Scientist: How does a small helical binder hold a surface where greasy side chains lie among arginines and glutamates? That is the problem posed by this site on S-adenosylmethionine decarboxylase from Leptolyngbyaceae.

The target sequence is: MSGASVSPALTLPAAGTLWSRDACCKTPLRVTIHSHHLAAILPVTGAIATASSTELLRLLREAVQQAGLDAVGDLATTFEPQGVSVVLILKESHVALHVWPECNKVSVDIHVCDYHQNNLPKAENLAERLTLMLTGRRDRSGWSYLGLKG

The starting minibinder is: QSLLSDEEEAELALELLAFIMEYGEAKGDPDKGRREAIRSAEDMARDFERDGNLIAANTMRARAEQLRRQ

A model of the two together, with the target as the first chain:
């Protein structure tokens, strides 16, 4: 969402007015960021709901690799009294899992950006893989998509 | 429309069953892990058959039978 920025000192009455068509034509390079967000809350098996951060990262790395995305780092935290969060940093942005053992659910966030190619199909492939790996089902009805351009 | 082939879905389903089995062993209860894997395989087989992926459905049924014998 590109609502009001957190930089009020730069809030000009018509940022688009400063951004003329002539200025765009004269600029030698213009970058537009296209980002794709896929998110879901998935019901999972007890084995997944109580899995360690190590096993969740292993599953996530496999799914990411098979979807054609590149993992470059990770972070994991275990919470008291329960719950695990794992994040895999991708060249294309990130994917996160947040496990809620008390209700046997996992929150999934996939964020990938375009640069030289449309990465939405890879994010969709990852979502399909994670749905089957985490739930044993093919039901994609719980997924939401948000595309952002700026 | 699935972006995965019938074979890829079968592979992912087998990986979930293996994870369930590994978890049962890690918790010291391999018989519970095996029973859960069988139940999950049977559930997945019905879903795959309903959706037309007979390769994965048959793979799940074969795995469940294998687990019942061991």
């Amino acid at each position: 969402m590109s609502g009001a920025s957190v930089s009020p000192a730069l809030t000009l009455p018509a940022a688009g007015t400063l951004w003329s068509r002539d200025a765009c034509c004269k600029t030698p390079l213009r970058v537009t960021i296209h980002s794709h967000h896929l998110a879901a809350i998935l019901p999972v098996t007890g084995a997944i709901a109580t899995a360690s951060s190590t096993e969740l990262l292993r599953l996530l790395r496999e799914a990411v690799q098979q979807a054609g995305l590149d993992a470059v780092g990770d972070l994991a935290t275990t919470f008291e009294p329960q719950g695990v969060s794992v994040v895999l940093i991708l060249k294309e942005s990130h994917v996160a899992l947040h496990v809620w053992p008390e209700c046997n659910k996992v929150s999934v966030d996939i964020h990938v950006c375009d640069y030289h190619q449309n990465n939405l199909p890879k994010a969709e492939n990852l979502a399909e893989r994670l749905t089957l790996m985490l739930t044993g089902r093919r039901d994609r009805s719980g997924w939401s998509y948000l595309g952002l351009k700026g | 429309q699935s972006l995965l082939s019938d074979e890829e879905e079968a592979e992912l389903a087998l990986e979930l069953l293996a994870f369930i089995m590994e978890y049962g062993e890690a918790k010291g209860d391999p018989d519970k892990g095996r029973r859960e894997a069988i139940r999950s395989a049977e559930d997945m087989a019905r879903d795959f058959e309903r959706d037309g992926n007979l390769i994965a459905a048959n793979t799940m049924r074969a795995r469940a039978e294998q687990l019942r014998r061991q």

Colleague: It has to cover the nonpolar patches while accommodating the charges around them. Every structure here is a model, and every binding outcome is predicted from those models rather than measured. Each variant carries substitutions in the binder and is compared with the reference, the best design so far.

Scientist: What comes of changing glutamate 8 to aspartate, glutamate 9 to arginine and glutamate 22 to arginine?

Colleague: Computed binding goes down sharply, with no reliable pose. These first-helix glutamates form salt bridges with the target's Arg129, Arg138 and Arg58, respectively. Shortening one and reversing the charge of two could disrupt that pairing, though their effects cannot be separated here.

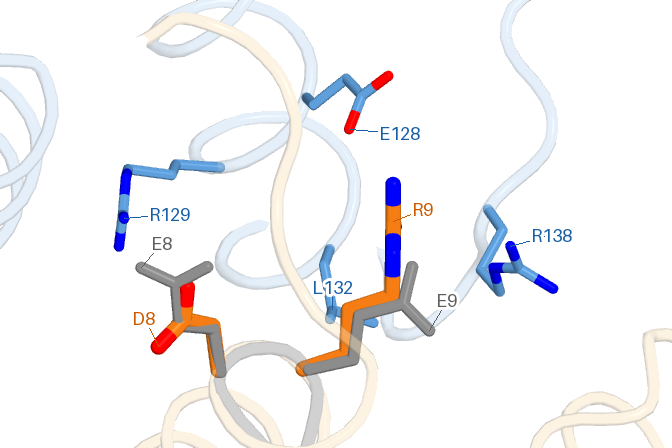
Glutamate 9 to arginine and glutamate 8 to aspartate, overlaid on the reference pose near Arg129 and Arg138, with old side chains gray, new ones orange and target residues blue. The close-ups each come from a single predicted structure, whose polar contacts are dashed; some don't hold up in repeat predictions, and the text doesn't count them.

Scientist: And glutamate 15 to isoleucine, in the same helix?

Colleague: It comes out far behind in the prediction. Glu15 sits near the target's Glu62, so removing its charge might be expected to relieve repulsion. Yet the variant has no dependable placement, and the contacts do not explain why.

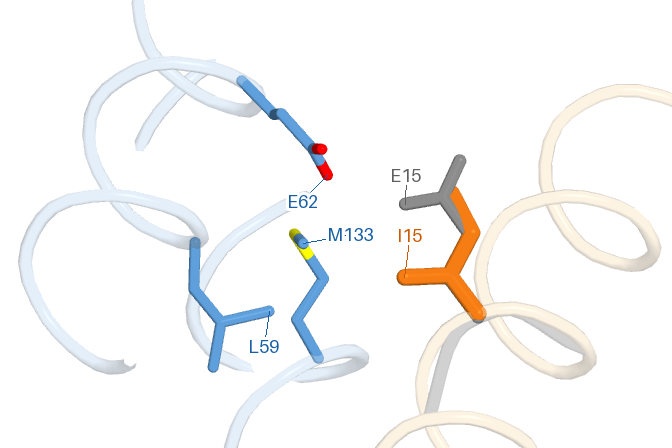
Glutamate 15 to isoleucine, overlaid on the reference pose near target Leu59, Glu62 and Met133.

Scientist: What about phenylalanine 48 to methionine, in the second helix?

Colleague: Computed binding drops steeply and the pose becomes uncertain. The binder's Phe48 rests against the target's Leu132 and Arg138. A flat ring can cover both leucine and arginine, which flexible methionine may do less well.

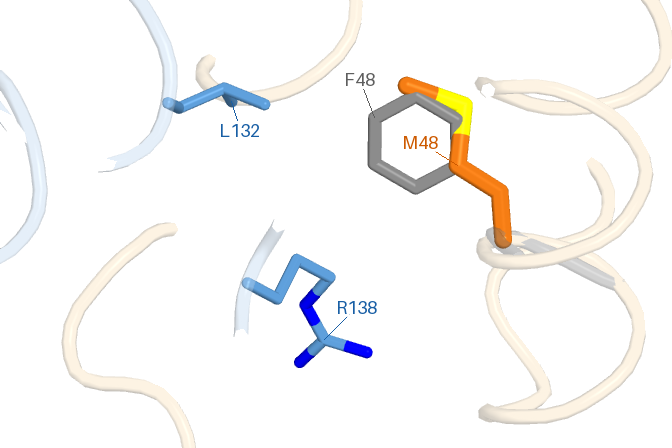
Phenylalanine 48 to methionine, overlaid on the reference pose beside target Leu132 and Arg138.

Scientist: How does glutamate 15 to leucine fare?

Colleague: It falls behind in the prediction, though by less than isoleucine, and also lacks a trustworthy pose. Leucine suits helices better, which might account for the gap. Simply removing the charge near the target's Glu62 is apparently not enough.

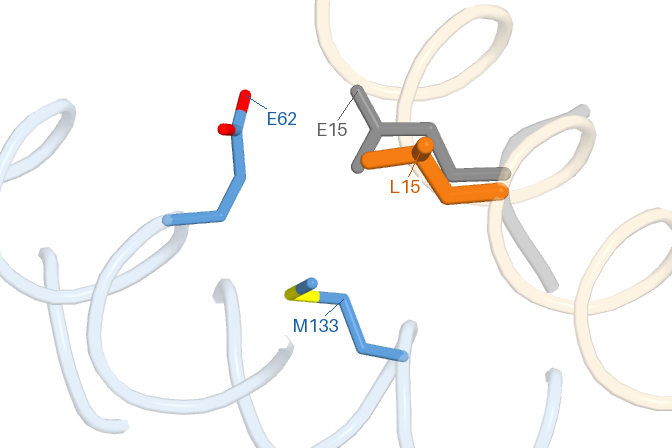
Glutamate 15 to leucine, with target Glu62 and Met133.

Scientist: Suppose we change glutamate 22 to phenylalanine?

Colleague: Computed binding goes down, and the docking is unclear. A ring cannot replace the salt bridge from Glu22 to the target's Arg58, and it may be poorly suited to such polar surroundings.

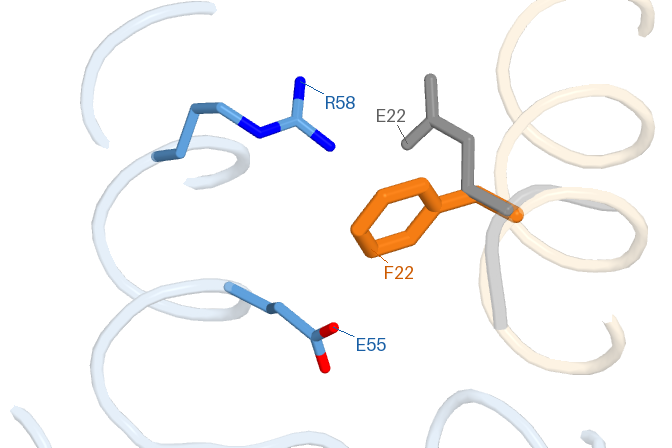
Glutamate 22 to phenylalanine, with target Glu55 and Arg58.

Scientist: What does aspartate 47 to arginine do?

Colleague: The prediction puts it far behind, without a settled pose. The binder's Asp47, in the second helix, only grazes the target's Arg137. Arginine would bring both extra length and a like charge toward that loop, and either could be costly.

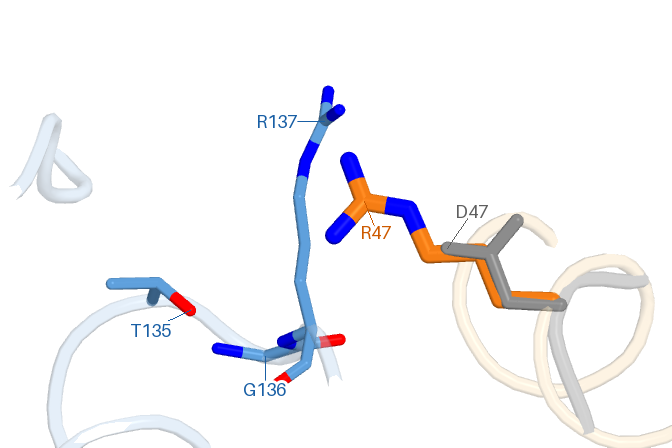
Aspartate 47 to arginine, overlaid on the reference pose near target Thr135, Gly136 and Arg137.

Scientist: And phenylalanine 19 to leucine?

Colleague: Computed binding declines, leaving the placement in doubt. From the first helix, Phe19 lies against the target's Ala47, Ile48, Ala51, Glu55 and Leu59. Leucine is still hydrophobic but probably fills less of that broad patch.

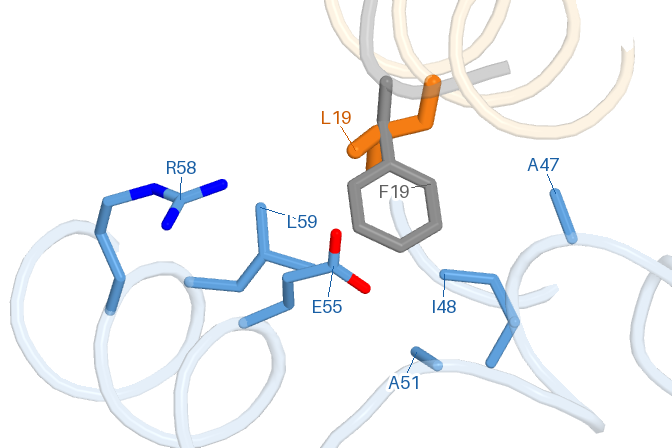
Phenylalanine 19 to leucine, with target Ala47, Ile48, Ala51, Glu55 and Leu59.

Scientist: What if we combine glutamate 9 to arginine, phenylalanine 48 to alanine and aspartate 51 to asparagine?

Colleague: That variant comes out far behind in the prediction, with no convincing complex. All three original side chains touch the target's Arg138, the acids through salt bridges and the ring through packing. Together, the substitutions plausibly dismantle that arginine's niche.

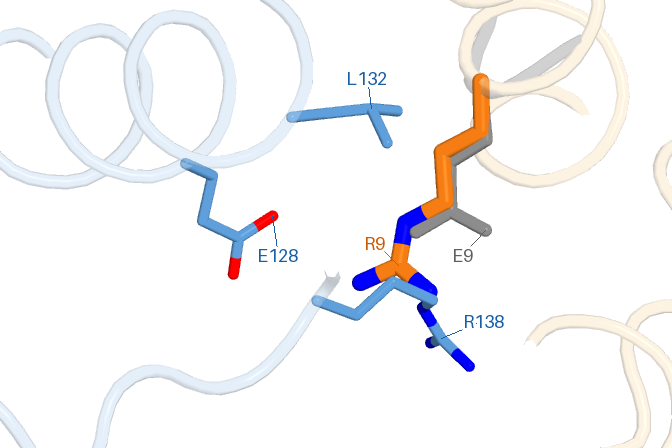
Glutamate 9 to arginine, overlaid on the reference pose near target Glu128, Leu132 and Arg138.

Scientist: How about leucine 16 to asparagine, in the first helix?

Colleague: Computed binding holds about level. Leu16 packs against the target's Ile48 and Met133, whereas asparagine hydrogen bonds to the Met133 backbone and touches Gly136. The binder's Tyr23 gains contact with target Gly46 but loses its hydrogen bond to Thr50, and the binder's Glu22 loses its salt bridge. Gains and losses seem to cancel, so that bridge looks dispensable here. The reference keeps leucine.

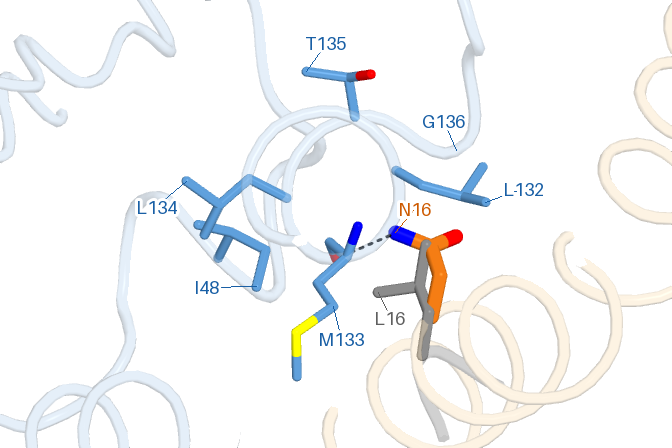
Leucine 16 to asparagine, with target Ile48, Met133 and Gly136.

Scientist: What happens with phenylalanine 19 to threonine?

Colleague: A large fall in computed binding follows, and no pose is credible. Threonine is smaller and more polar than leucine and fares worse still, suggesting that the patch around the target's Ile48 and Leu59 needs broad nonpolar cover.

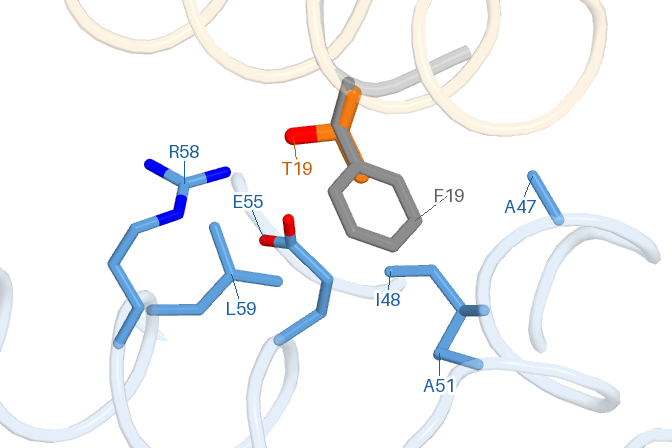
Phenylalanine 19 to threonine, overlaid on the reference pose near target Ile48, Ala51 and Leu59.

Scientist: And leucine 12 to valine?

Colleague: The prediction is essentially unchanged, so the substitution is not kept. Leu12, in the first helix, contacts the target's Arg129, Leu132 and Met133. Valine retains the latter two, while the binder's Leu16 loses touch with target Ile48. The remaining hydrophobic contact appears sufficient.

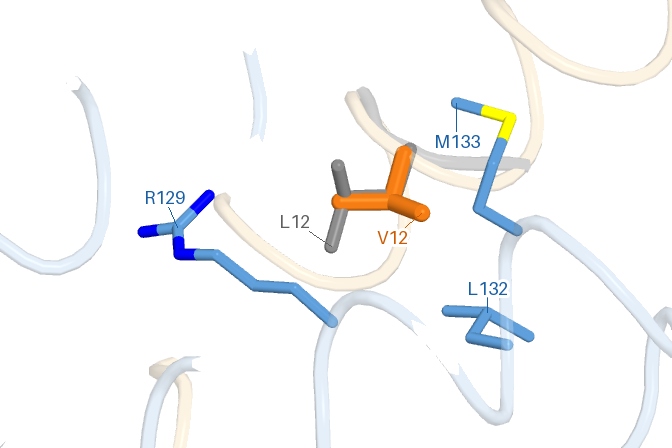
Leucine 12 to valine, with target Arg129, Leu132 and Met133.

Scientist: What of leucine 4 to serine, leucine 12 to isoleucine and glutamate 36 to isoleucine together?

Colleague: Computed binding goes down heavily, with the pose unresolved. Leu4, in the binder's opening loop, packs against the target's Glu128 and Arg129, while Glu36 in the second helix just brushes target Thr45, Gly46 and Ala47. Since position 12 tolerates valine, lost packing from Leu4 is a reasonable suspect, but nothing isolates it.

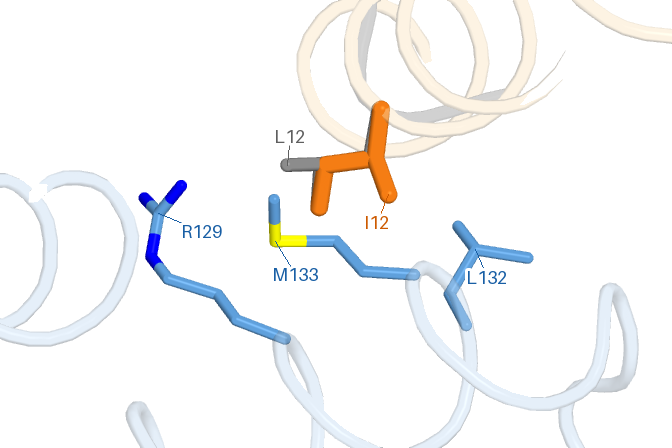
Leucine 12 to isoleucine, overlaid on the reference pose near target Arg129, Leu132 and Met133.

Scientist: Where does phenylalanine 48 to leucine land?

Colleague: Behind in the prediction, less severely than methionine, and with an uncertain placement. Neither aliphatic replacement matches phenylalanine, which suggests that the ring's shape matters against the target's Leu132 and Arg138.

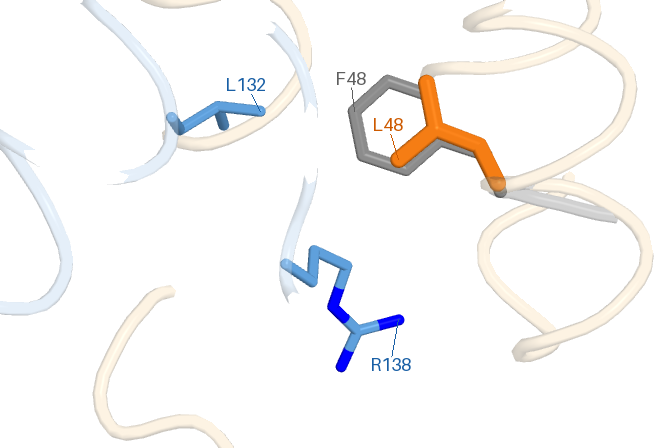
Phenylalanine 48 to leucine, with target Leu132 and Arg138.

Scientist: And glutamate 22 to arginine by itself?

Colleague: Computed binding goes down, and the model finds no firm pose. A positive charge replaces the partner of the target's Arg58. Because that bridge can disappear without cost, repulsion or bulk may matter more than its loss, and bulk would fit the phenylalanine result too.

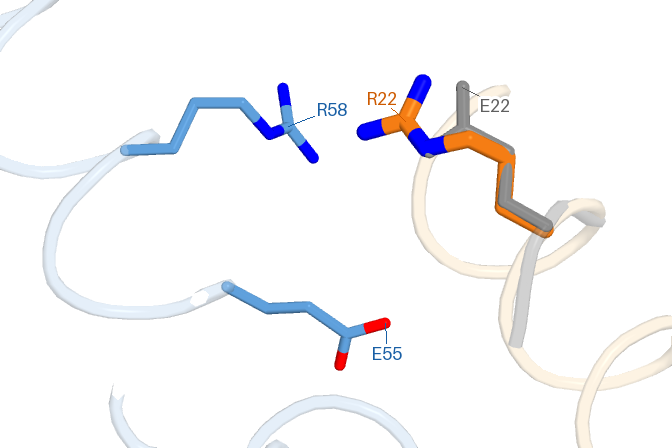
Glutamate 22 to arginine, with target Glu55 and Arg58.

Scientist: What about leucine 4 to glutamine, glutamate 9 to aspartate and glutamate 15 to tyrosine?

Colleague: The combination trails far behind in the prediction, and its binding mode is unclear. Glutamine makes the packing against the target's Glu128 and Arg129 more polar, aspartate shortens the reach toward Arg138, and tyrosine adds bulk near Glu62. Any of these could contribute.

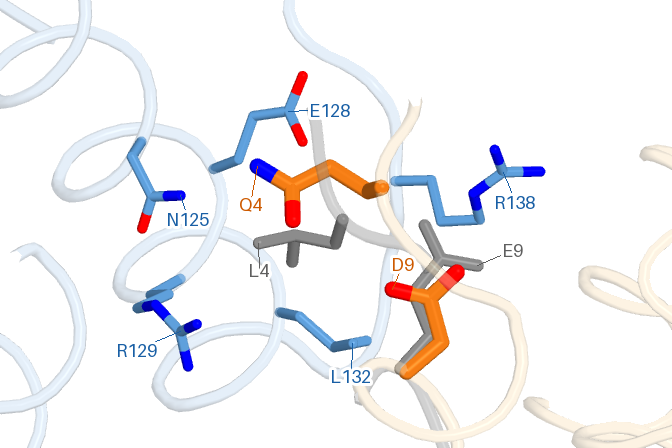
Leucine 4 to glutamine and glutamate 9 to aspartate, overlaid on the reference pose near target Glu128, Arg129 and Arg138.

Scientist: How does tyrosine 23 to asparagine, in the first helix, compare?

Colleague: Computed binding goes up greatly, and this becomes the reference. Tyr23 packs against the target's Ala47 and Thr50 and hydrogen bonds to the latter. Asparagine keeps the Ala47 contact and hydrogen bonds to target Glu55 instead. The binder's Ile20 now reaches Ala47, its Lys27 bonds to Thr50, and its Glu15 bonds to target Gln66. The smaller side chain may let the whole helix settle more snugly.

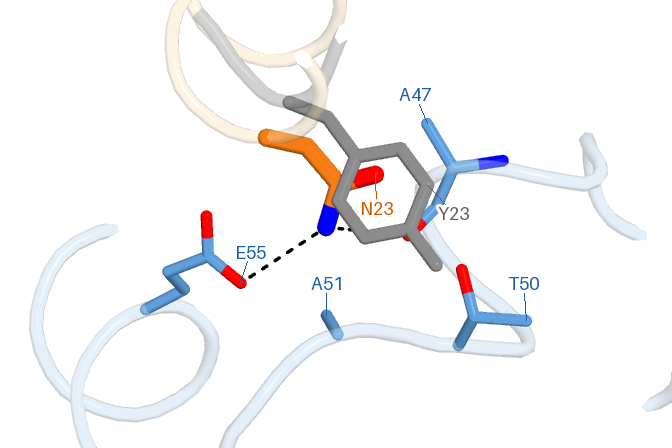
Tyrosine 23 to asparagine, with target Ala47, Thr50, Ala51 and Glu55.

Scientist: From there, what do glutamate 15 to isoleucine, leucine 16 to threonine and serine 40 to glutamine do?

Colleague: They come out far ahead in the prediction, and all three enter the reference. Ser40, in the second helix, has no steady target contact, but glutamine touches the target's Gly136 and hydrogen bonds to its backbone. Thr16 retains contact with target Met133. Ile15 gives up the Gln66 bond, removes the like charge beside Glu62 and only skims the surface.

Elsewhere, the binder's Asn23 adds a hydrogen bond to target Thr50 and its Gln1 backbone bonds to target Arg140. Its Leu3 and Leu4 lose some contact with target Glu128, and its Glu9 leaves Leu132 and nears that same glutamate. No single substitution can take the credit. Ile15 alone is predicted to harm the starting design, so context evidently matters.

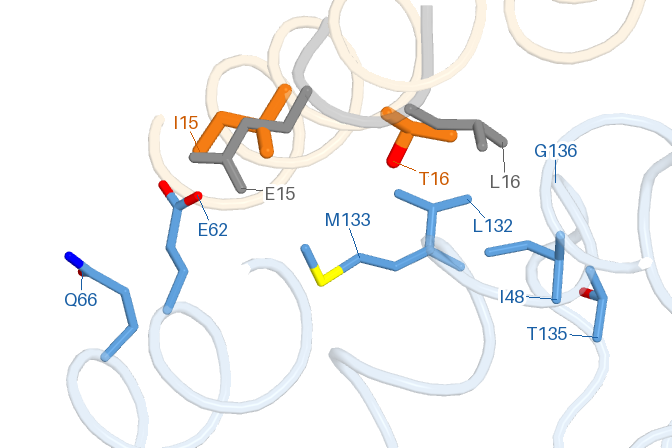
Leucine 16 to threonine and glutamate 15 to isoleucine, with target Glu62, Gln66 and Met133.

Scientist: What follows from leucine 4 to phenylalanine, leucine 12 to histidine and lysine 27 to isoleucine?

Colleague: Computed binding plunges, and no pose is secure. Histidine puts a polar ring against the target's Leu132 and Met133, phenylalanine may crowd Glu128 and Arg129, and isoleucine cannot supply lysine's hydrogen bond to Thr50. Their shares of the loss are unknown.

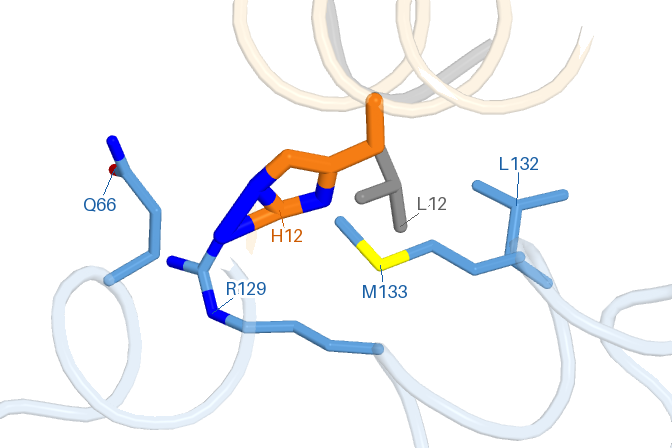
Leucine 12 to histidine, with target Arg129, Leu132 and Met133.

Scientist: And aspartate 47 to glutamate?

Colleague: It ends up far behind in the prediction. In this reference, the binder's Asp47 forms a salt bridge with the target's Arg137. Glutamate keeps it, packs against Arg137 and Arg138, and hydrogen bonds to the Arg138 backbone, while the binder's Met44 loses contact with target Leu132. The contacts hardly explain so large a drop, although arginine's earlier result also fits a preference for a short side chain.

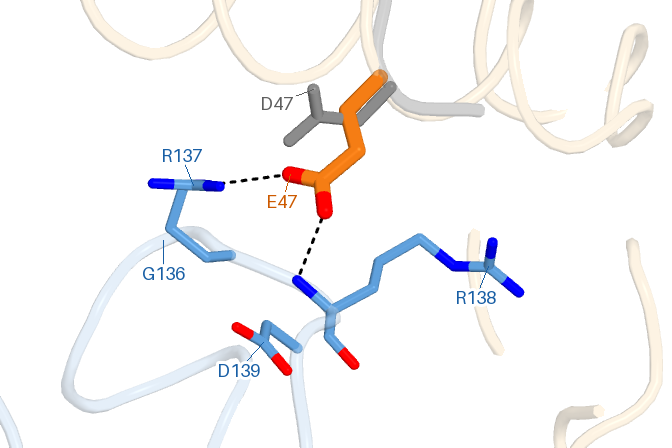
Aspartate 47 to glutamate, with target Gly136, Arg137, Arg138 and Asp139.

Scientist: Which design is best overall?

Colleague: The one carrying Ile15, Thr16, Asn23 and Gln40. It is far ahead of the start in the prediction, and its interface is modeled with confidence.

Its sequence is: QSLLSDEEEAELALITLAFIMENGEAKGDPDKGRREAIRQAEDMARDFERDGNLIAANTMRARAEQLRRQ

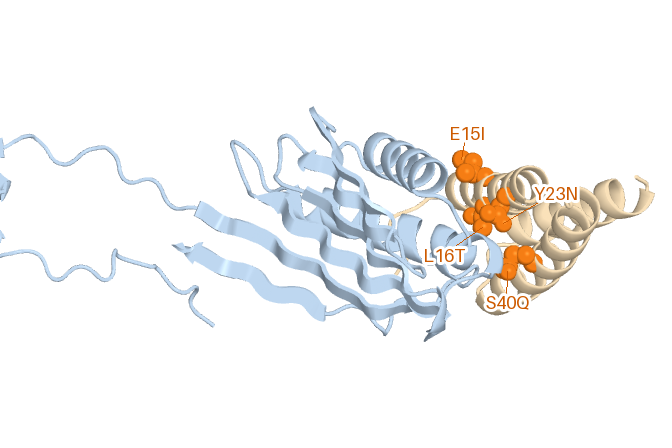
The whole final complex, with the target pale blue, the binder pale orange and side chains that differ from the start as orange spheres.

Scientist: So what does this target want from a binder?

Colleague: The predictions favor aromatic rings at binder positions 19 and 48, the first over the target's Ile48 and Leu59 and the second against Arg138. They favor a modest hydrophobic side chain at 12, against target Leu132 and Met133, and a small amide at 23, near target Thr50 and Glu55. Position 16 tolerates small polar residues.

The best model also has the binder's Glu8, Glu9, Asp47 and Asp51 facing the target's arginines, with Leu4, Lys27 and Gln40 adding contacts, though of these only Asp47 is varied alone. Ile15, Thr16 and Gln40 are supported only as a set, alongside Asn23.

The predictions argue against replacing either phenylalanine with a smaller or nonaromatic residue, putting bulky residues at 22, lengthening 47, or aiming positive charges at the target's arginines.